# Designing a minibinder against an Erythrobacter HEAT repeat domain-containing protein

Target sequence: MSLPVDWRAIAEKLGTISSTEHGYSERGGTGVACDAIAEILGASLLRDAVDFAVSGGPGAEAARSVLILLKSPAAMERCLEIFREPLDAQQAGDAIHVLKMISDRRVLAWIPEFMASENEIVRLWTLGILDQLLIMQEAITPEEAAPFFKQALADPSGNVRNEAYRFLEDFAQEEQVIAMRSFMQ

Starting binder: MTEREVLREFRLVVNVLGTDNPELKKLRAERMEEFLERLLKEEGYSEAERKRIISEVLEAFRAV

Here is the predicted structure of the unmutated complex.
Amino acid sequence: MSLPVDWRAIAEKLGTISSTEHGYSERGGTGVACDAIAEILGASLLRDAVDFAVSGGPGAEAARSVLILLKSPAAMERCLEIFREPLDAQQAGDAIHVLKMISDRRVLAWIPEFMASENEIVRLWTLGILDQLLIMQEAITPEEAAPFFKQALADPSGNVRNEAYRFLEDFAQEEQVIAMRSFMQ
Amino acid sequence: MTEREVLREFRLVVNVLGTDNPELKKLRAERMEEFLERLLKEEGYSEAERKRIISEVLEAFRAV
């Protein structure tokens, strides 16, 4: 049974959402404070936060912003569980979207399964994960990303193929993409 | 970490997890104590120092 949690209050105090136009917004301390907060809330509540964030109901955006900051393994594992046993195709995609927003390299271990999914929404968000990890976070290497972009260029979905081409064109001058192309061939 | 840094970090934790929910109050105190004990042991604090620091943080939780 989940405890009622005021995710908006938590998000505001962590500074993941703003409370006023001229208000002070303080980011949640160091990694130590974030680790403590995640452990005190606990795996059960953080898993419930994922279910809430995926549902899209009122206030879900605050829960999502907290999940993005805390990067809890329990929350990431809950996203994987939803992907594996979704209520519908949209829910599976929404779970991968949360993983993309958390943007933690530990998701890399699951990327092969996501890219094998018949759900094109999942495959599209998975390219988004790889995009963010490779370019914005620099948390994975061009060699690690290359096989998935190679696969995406040959994807049966035109949308997935076009997204892969758009990524390669948009970031063509980035050293990570230049290097990635060498591993794709 | 210095004791001042620990207290500063946990002042943020206490502020963020402020609540009127009695079940969450009980949960946060229990889990905070466990986390702090582990952290302070790894940082090399003596048993007496750990008890004092934990007591100070728990007192702050009662205020919120």

Every structure and outcome here is a model's prediction; none comes from an experiment.

## N15D+F35Y

Problem: What happens when the binder gains a negative charge in helix 1 and a ring hydroxyl in helix 2 through N15D+F35Y?

Solution: The mutant comes out about level with the starting design, which is kept. Binder position 15 hydrogen-bonds to target K13 through its backbone with either side chain. Y35 keeps the packing of F35 against target A36 and E39, but not target D35. Binder E9 trades its hydrogen bond to target T30 for contact with target V32.

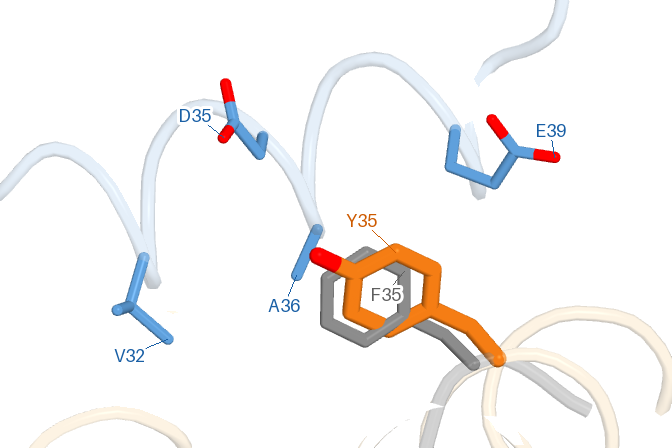
F35Y, with the old side chain in gray, the new in orange, and target V32, D35, A36 and E39 in blue. In every panel, a dashed line is a polar contact in that particular model; the text follows the consensus of the predictions, so the two can differ.

## F10N

Problem: How does the binder fare when F10N replaces a ring in helix 1 with a small amide?

Solution: It falls far behind in the prediction. Binder F10 rests on target A36, whereas N10 finds no lasting partner. The pose shifts, and binder E9 loses its bond to the backbone of target T30. Asparagine is probably too short and polar to cover the alanine's methyl group.

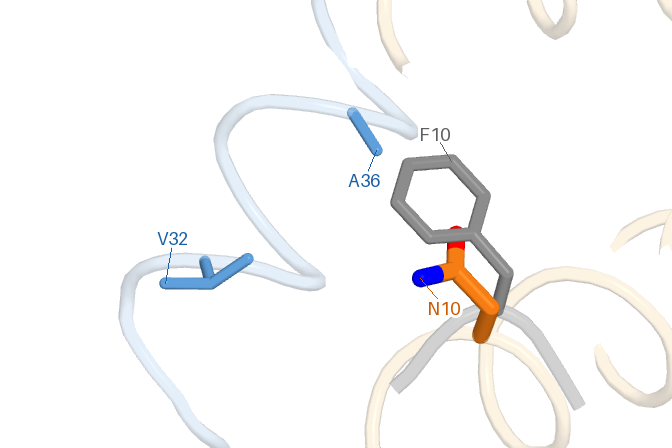
F10N beside target V32 and A36.

## V16I

Problem: V16I adds one carbon to a branched side chain in binder helix 1. Does it matter?

Solution: The prediction is essentially unchanged, so V16 stays. Both residues touch target K13, L14 and I37, though isoleucine misses I10. Elsewhere, binder R28 gains target I40, while binder E9 and E23 lose their links to target T30 and L3.

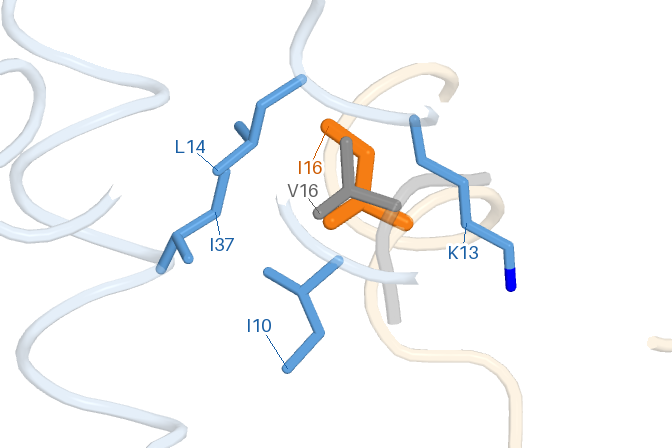
V16I among target I10, K13, L14 and I37.

## R31Q

Problem: What follows when R31Q puts a shorter, neutral side chain in binder helix 2?

Solution: This mutant comes out ahead in the prediction and becomes the best design so far. Q31 gives up the arginine's hydrogen bonds to the backbone of target I40 and L41 but still leans on I40. Binder V13 now reaches target A36, and binder R28 reaches target I40. A less bulky residue may let the helices settle more comfortably.

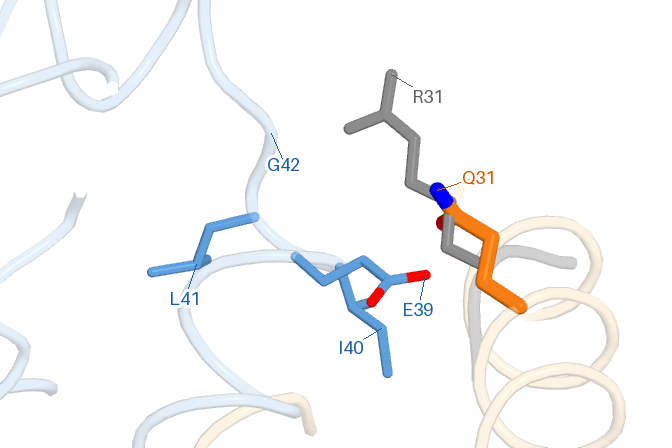
R31Q with target E39, I40, L41 and G42.

## G18D

Problem: With Q31 in place, what does G18D do by adding an acidic side chain to a binder loop?

Solution: The two designs finish roughly even, and G18 is retained. The glycine only grazes target K13, and the aspartate makes no persistent contact, so this position seems to contribute little directly.

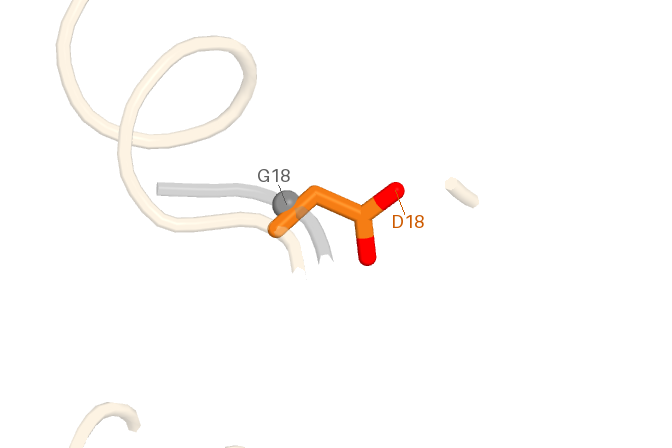
G18D, with no target residue near enough to draw.

## F35L+R38H

Problem: F35L+R38H shrinks two side chains in binder helix 2. Where does that leave the design?

Solution: It lands behind the best design so far. Binder L35 touches target A36, E39 and I40, dropping the ring's contact with target D35. H38 loses the salt bridge that R38 makes with target E39, and binder V13 leaves target A36. The broken charge pair is a plausible cause, but the two substitutions cannot be separated here.

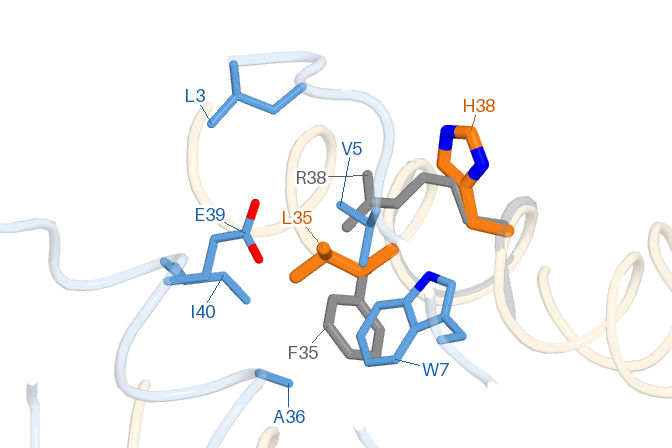
F35L+R38H, with the old binder overlaid on the new pose, near target residues including A36, E39 and I40.

## M1K+V16S

Problem: What comes of M1K+V16S, which places lysine at the binder's N-terminus and serine in helix 1?

Solution: The prediction puts it far behind, with no reliable placement on the target. Beforehand, binder M1 lies against target V32, and binder V16 against target K13, L14 and I37. Both substitutions put polar groups where hydrophobic packing was, so either or both could be responsible.

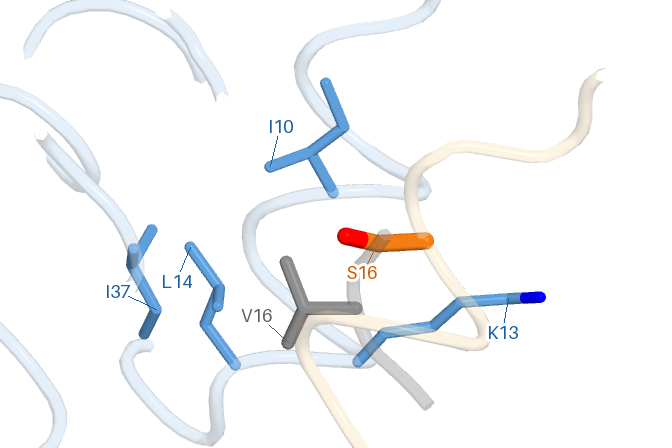
V16S with target I10, K13, L14 and I37.

## E9M

Problem: How does E9M, exchanging a carboxylate for a flexible hydrophobic chain, affect binder helix 1 and the design?

Solution: The mutant trails by a wide margin. In the best design so far, binder E9 both packs against and hydrogen-bonds to target T30 and A33. M9 holds no stable contact, and the binder moves. Methionine cannot reproduce those polar bonds, which likely help position the helix.

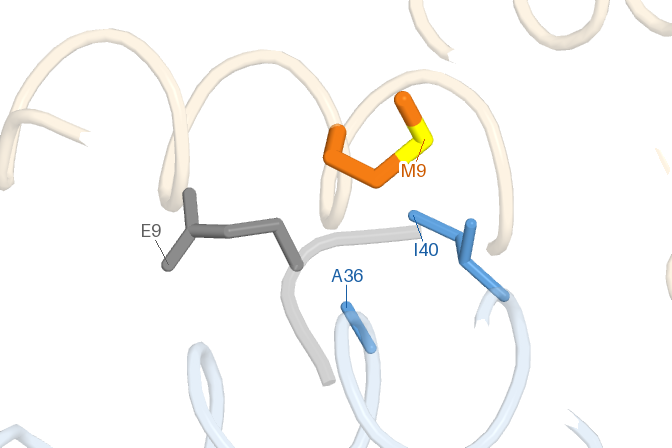
E9M near target A36 and I40, with the old binder superimposed on the new pose.

## F35D

Problem: What if F35D turns an aromatic residue of binder helix 2 into a short acid?

Solution: The design comes out far behind in the prediction. The phenylalanine spans target D35, A36 and E39, while the new aspartate brings a negative charge close to that same E39. The pose shifts, and binder M32 parts from target I40. Repulsion and lost packing probably both contribute.

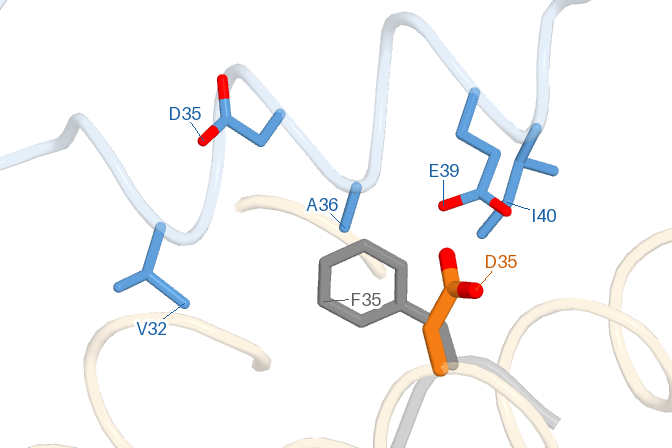
F35D facing target V32, D35, A36, E39 and I40.

## R8E+R28I

Problem: R8E+R28I reverses a charge in binder helix 1 and adds a branched hydrophobic residue to helix 2. What is the result?

Solution: This pair falls behind the best design so far. Binder position 8 has no regular target partner in either form. Binder R28 touches target I40, whereas I28 meets target I37 and L41 in a different pose. These contacts do not clearly explain the setback or show which substitution causes it.

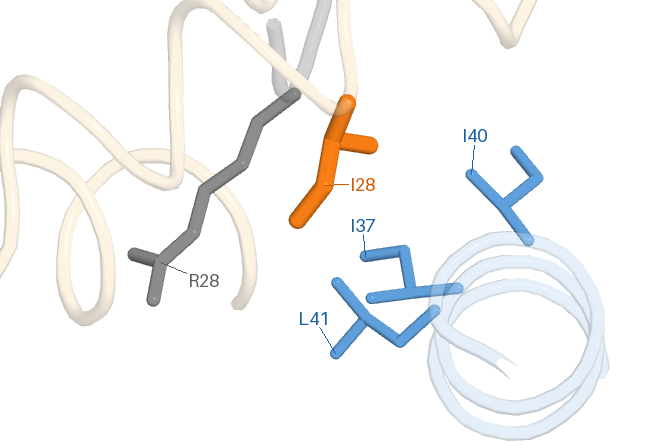
R28I with target I37, I40 and L41, the old binder laid over the new pose.

## L12F+R28F

Problem: How does the binder respond when L12F+R28F adds a phenylalanine to each of helices 1 and 2?

Solution: It moves ahead in the prediction, and both substitutions join R31Q in the best design so far. Binder L12 only skims the surface, but F12 nestles against target L14, G28, G29, A33 and I37. Binder F28 keeps target I40 and adds L41 and L45.

Binder L17 also gains target I37, and binder E23 and L24 gain target L3, while binder E9 and V13 stop packing against target A33 and A36, respectively. Broad rings appear to suit these largely nonpolar patches, though neither can be credited alone.

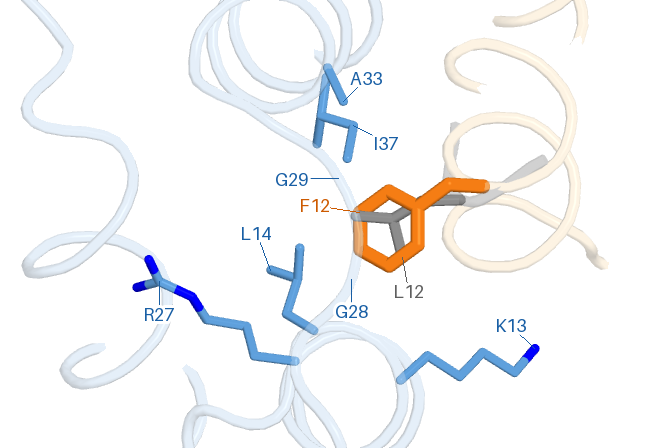
L12F amid target K13, L14, R27, G28, G29, A33 and I37.

## N15A

Problem: Does trimming an amide from binder helix 1 with N15A change the outcome?

Solution: It is close to a tie, so N15 remains. A15 makes the same hydrogen bond to target K13. That bond uses the binder's backbone, which likely explains why the amide is dispensable.

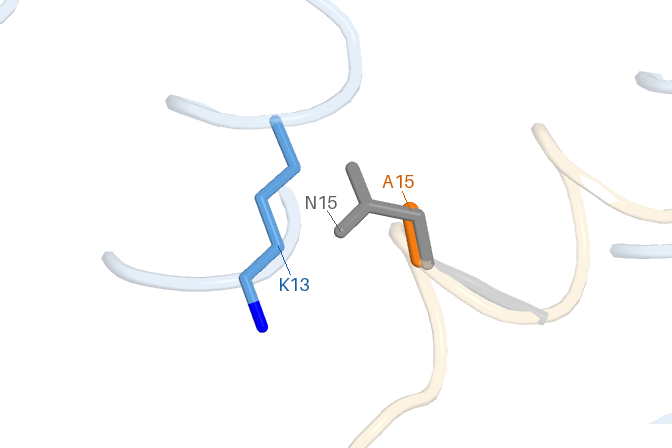
N15A next to target K13.

## N15K+M32R

Problem: What is the effect of N15K+M32R, which adds positive charges to binder helices 1 and 2?

Solution: The mutant drops far behind, and its pose is uncertain. Originally, binder N15 bonds through its backbone to target K13, and binder M32 sits against target I40. Since position 15 accepts aspartate and alanine, suspicion falls on placing arginine against hydrophobic I40. However, lysine could also be repelled by target K13.

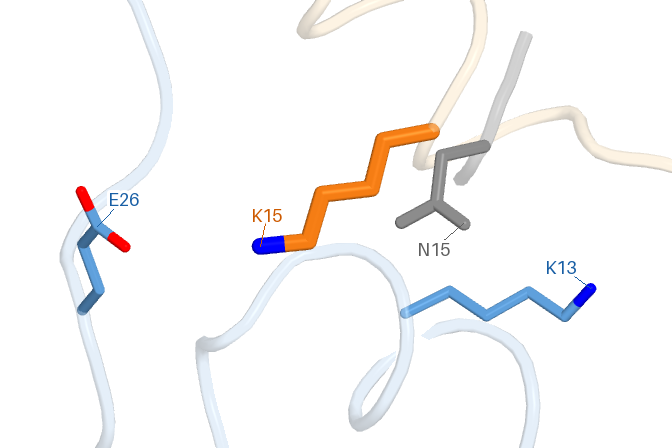
N15K with target K13 and E26.

## L24D

Problem: L24D swaps a leucine in binder helix 2 for aspartate. How does it compare?

Solution: It ends up far behind the best design so far. Binder L24 covers target L3 and V5, while D24 merely brushes target P4. The binder shifts, its E23 losing target L3 and its F28 losing target L45. A charge seems poorly suited to this nonpolar target loop.

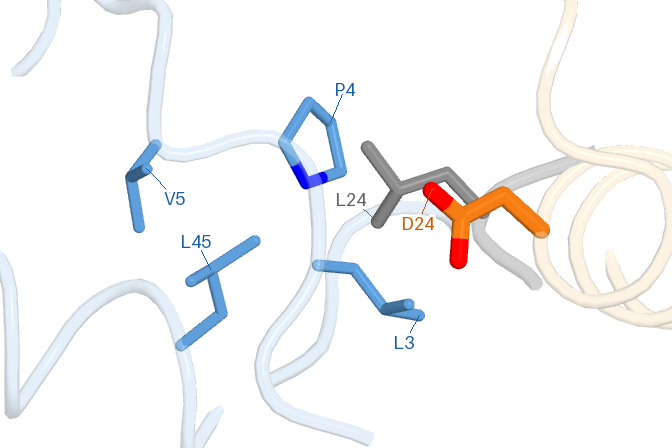
L24D alongside target L3, P4, V5 and L45.

## Q31F

Problem: What does an aromatic ring do in binder helix 2 when introduced by Q31F?

Solution: In the prediction, it sets the design far back. Both Q31 and F31 contact target I40, so the contacts offer no explanation. Given that glutamine also outperforms arginine, large side chains may fit poorly here.

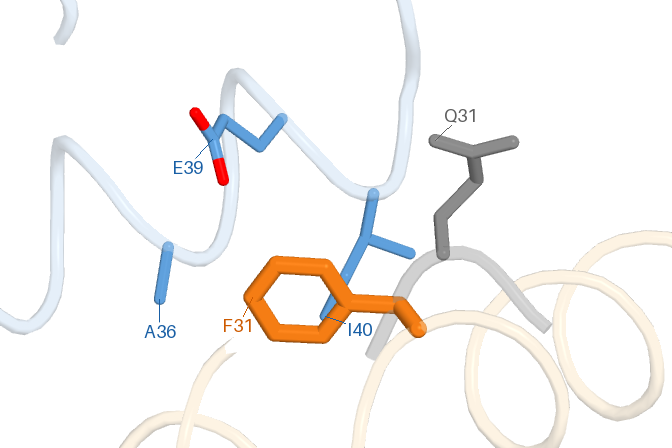
Q31F near target A36, E39 and I40.

## Q31G

Problem: What happens if Q31G removes that binder side chain altogether?

Solution: The mutant runs about even with the best design so far, and Q31 is kept. G31 hardly reaches target I40, suggesting that avoiding bulk matters more at this position than making contact.

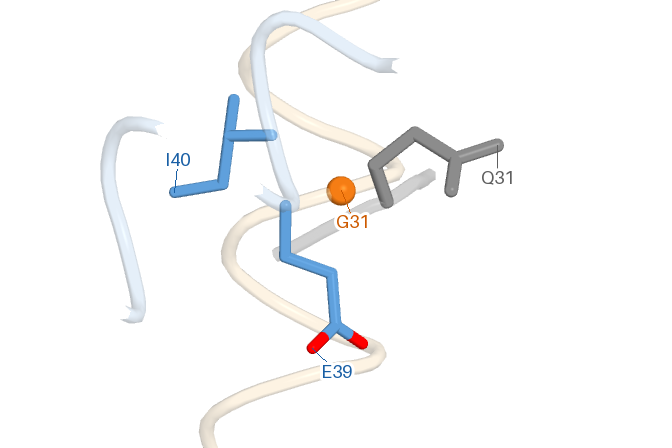
Q31G beside target E39 and I40.

## What this target wants from a binder

The best design overall carries L12F+R28F+R31Q. It comes out far ahead of the start in the prediction, with a confidently modelled interface.

Final binder: MTEREVLREFRFVVNVLGTDNPELKKLFAEQMEEFLERLLKEEGYSEAERKRIISEVLEAFRAV

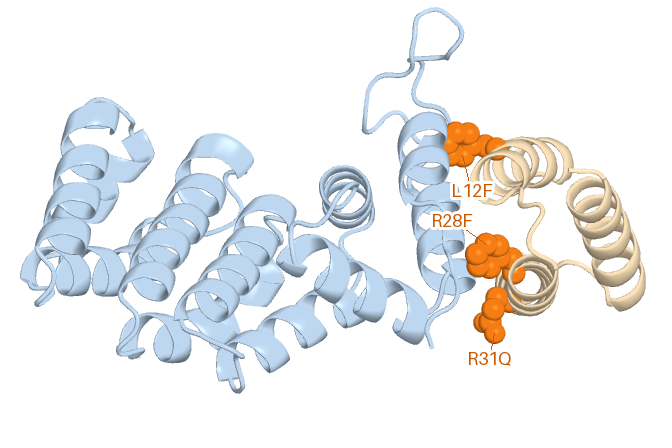
The final complex, with the target in pale blue, the binder in pale orange and the side chains of L12F+R28F+R31Q as orange spheres.

The predictions favor a broad hydrophobic face on two binder helices. In helix 1, that means F10 on target A36, F12 across target L14, G28, G29, A33 and I37, and aliphatic residues at binder positions 13, 16 and 17 around target I37. In helix 2, it means L24 on target L3 and V5, F28 on target I40, L41 and L45, M32 on target I40, and an aromatic ring at position 35 over target A36 and E39. The evidence for F12 and F28 applies to them as a pair.

The favored designs also keep binder E9 hydrogen-bonded to target T30 and binder R38 paired with target E39. Binder position 15 works through its backbone and tolerates small replacements, while position 31 does best with glutamine or glycine.

On the binder, the predictions argue against short polar or charged residues at positions 10, 24 and 35, especially an acid beside target E39. They also disfavor methionine at 9, bulky residues at 31, and the paired changes that make positions 1 and 16 polar or positions 15 and 32 positive.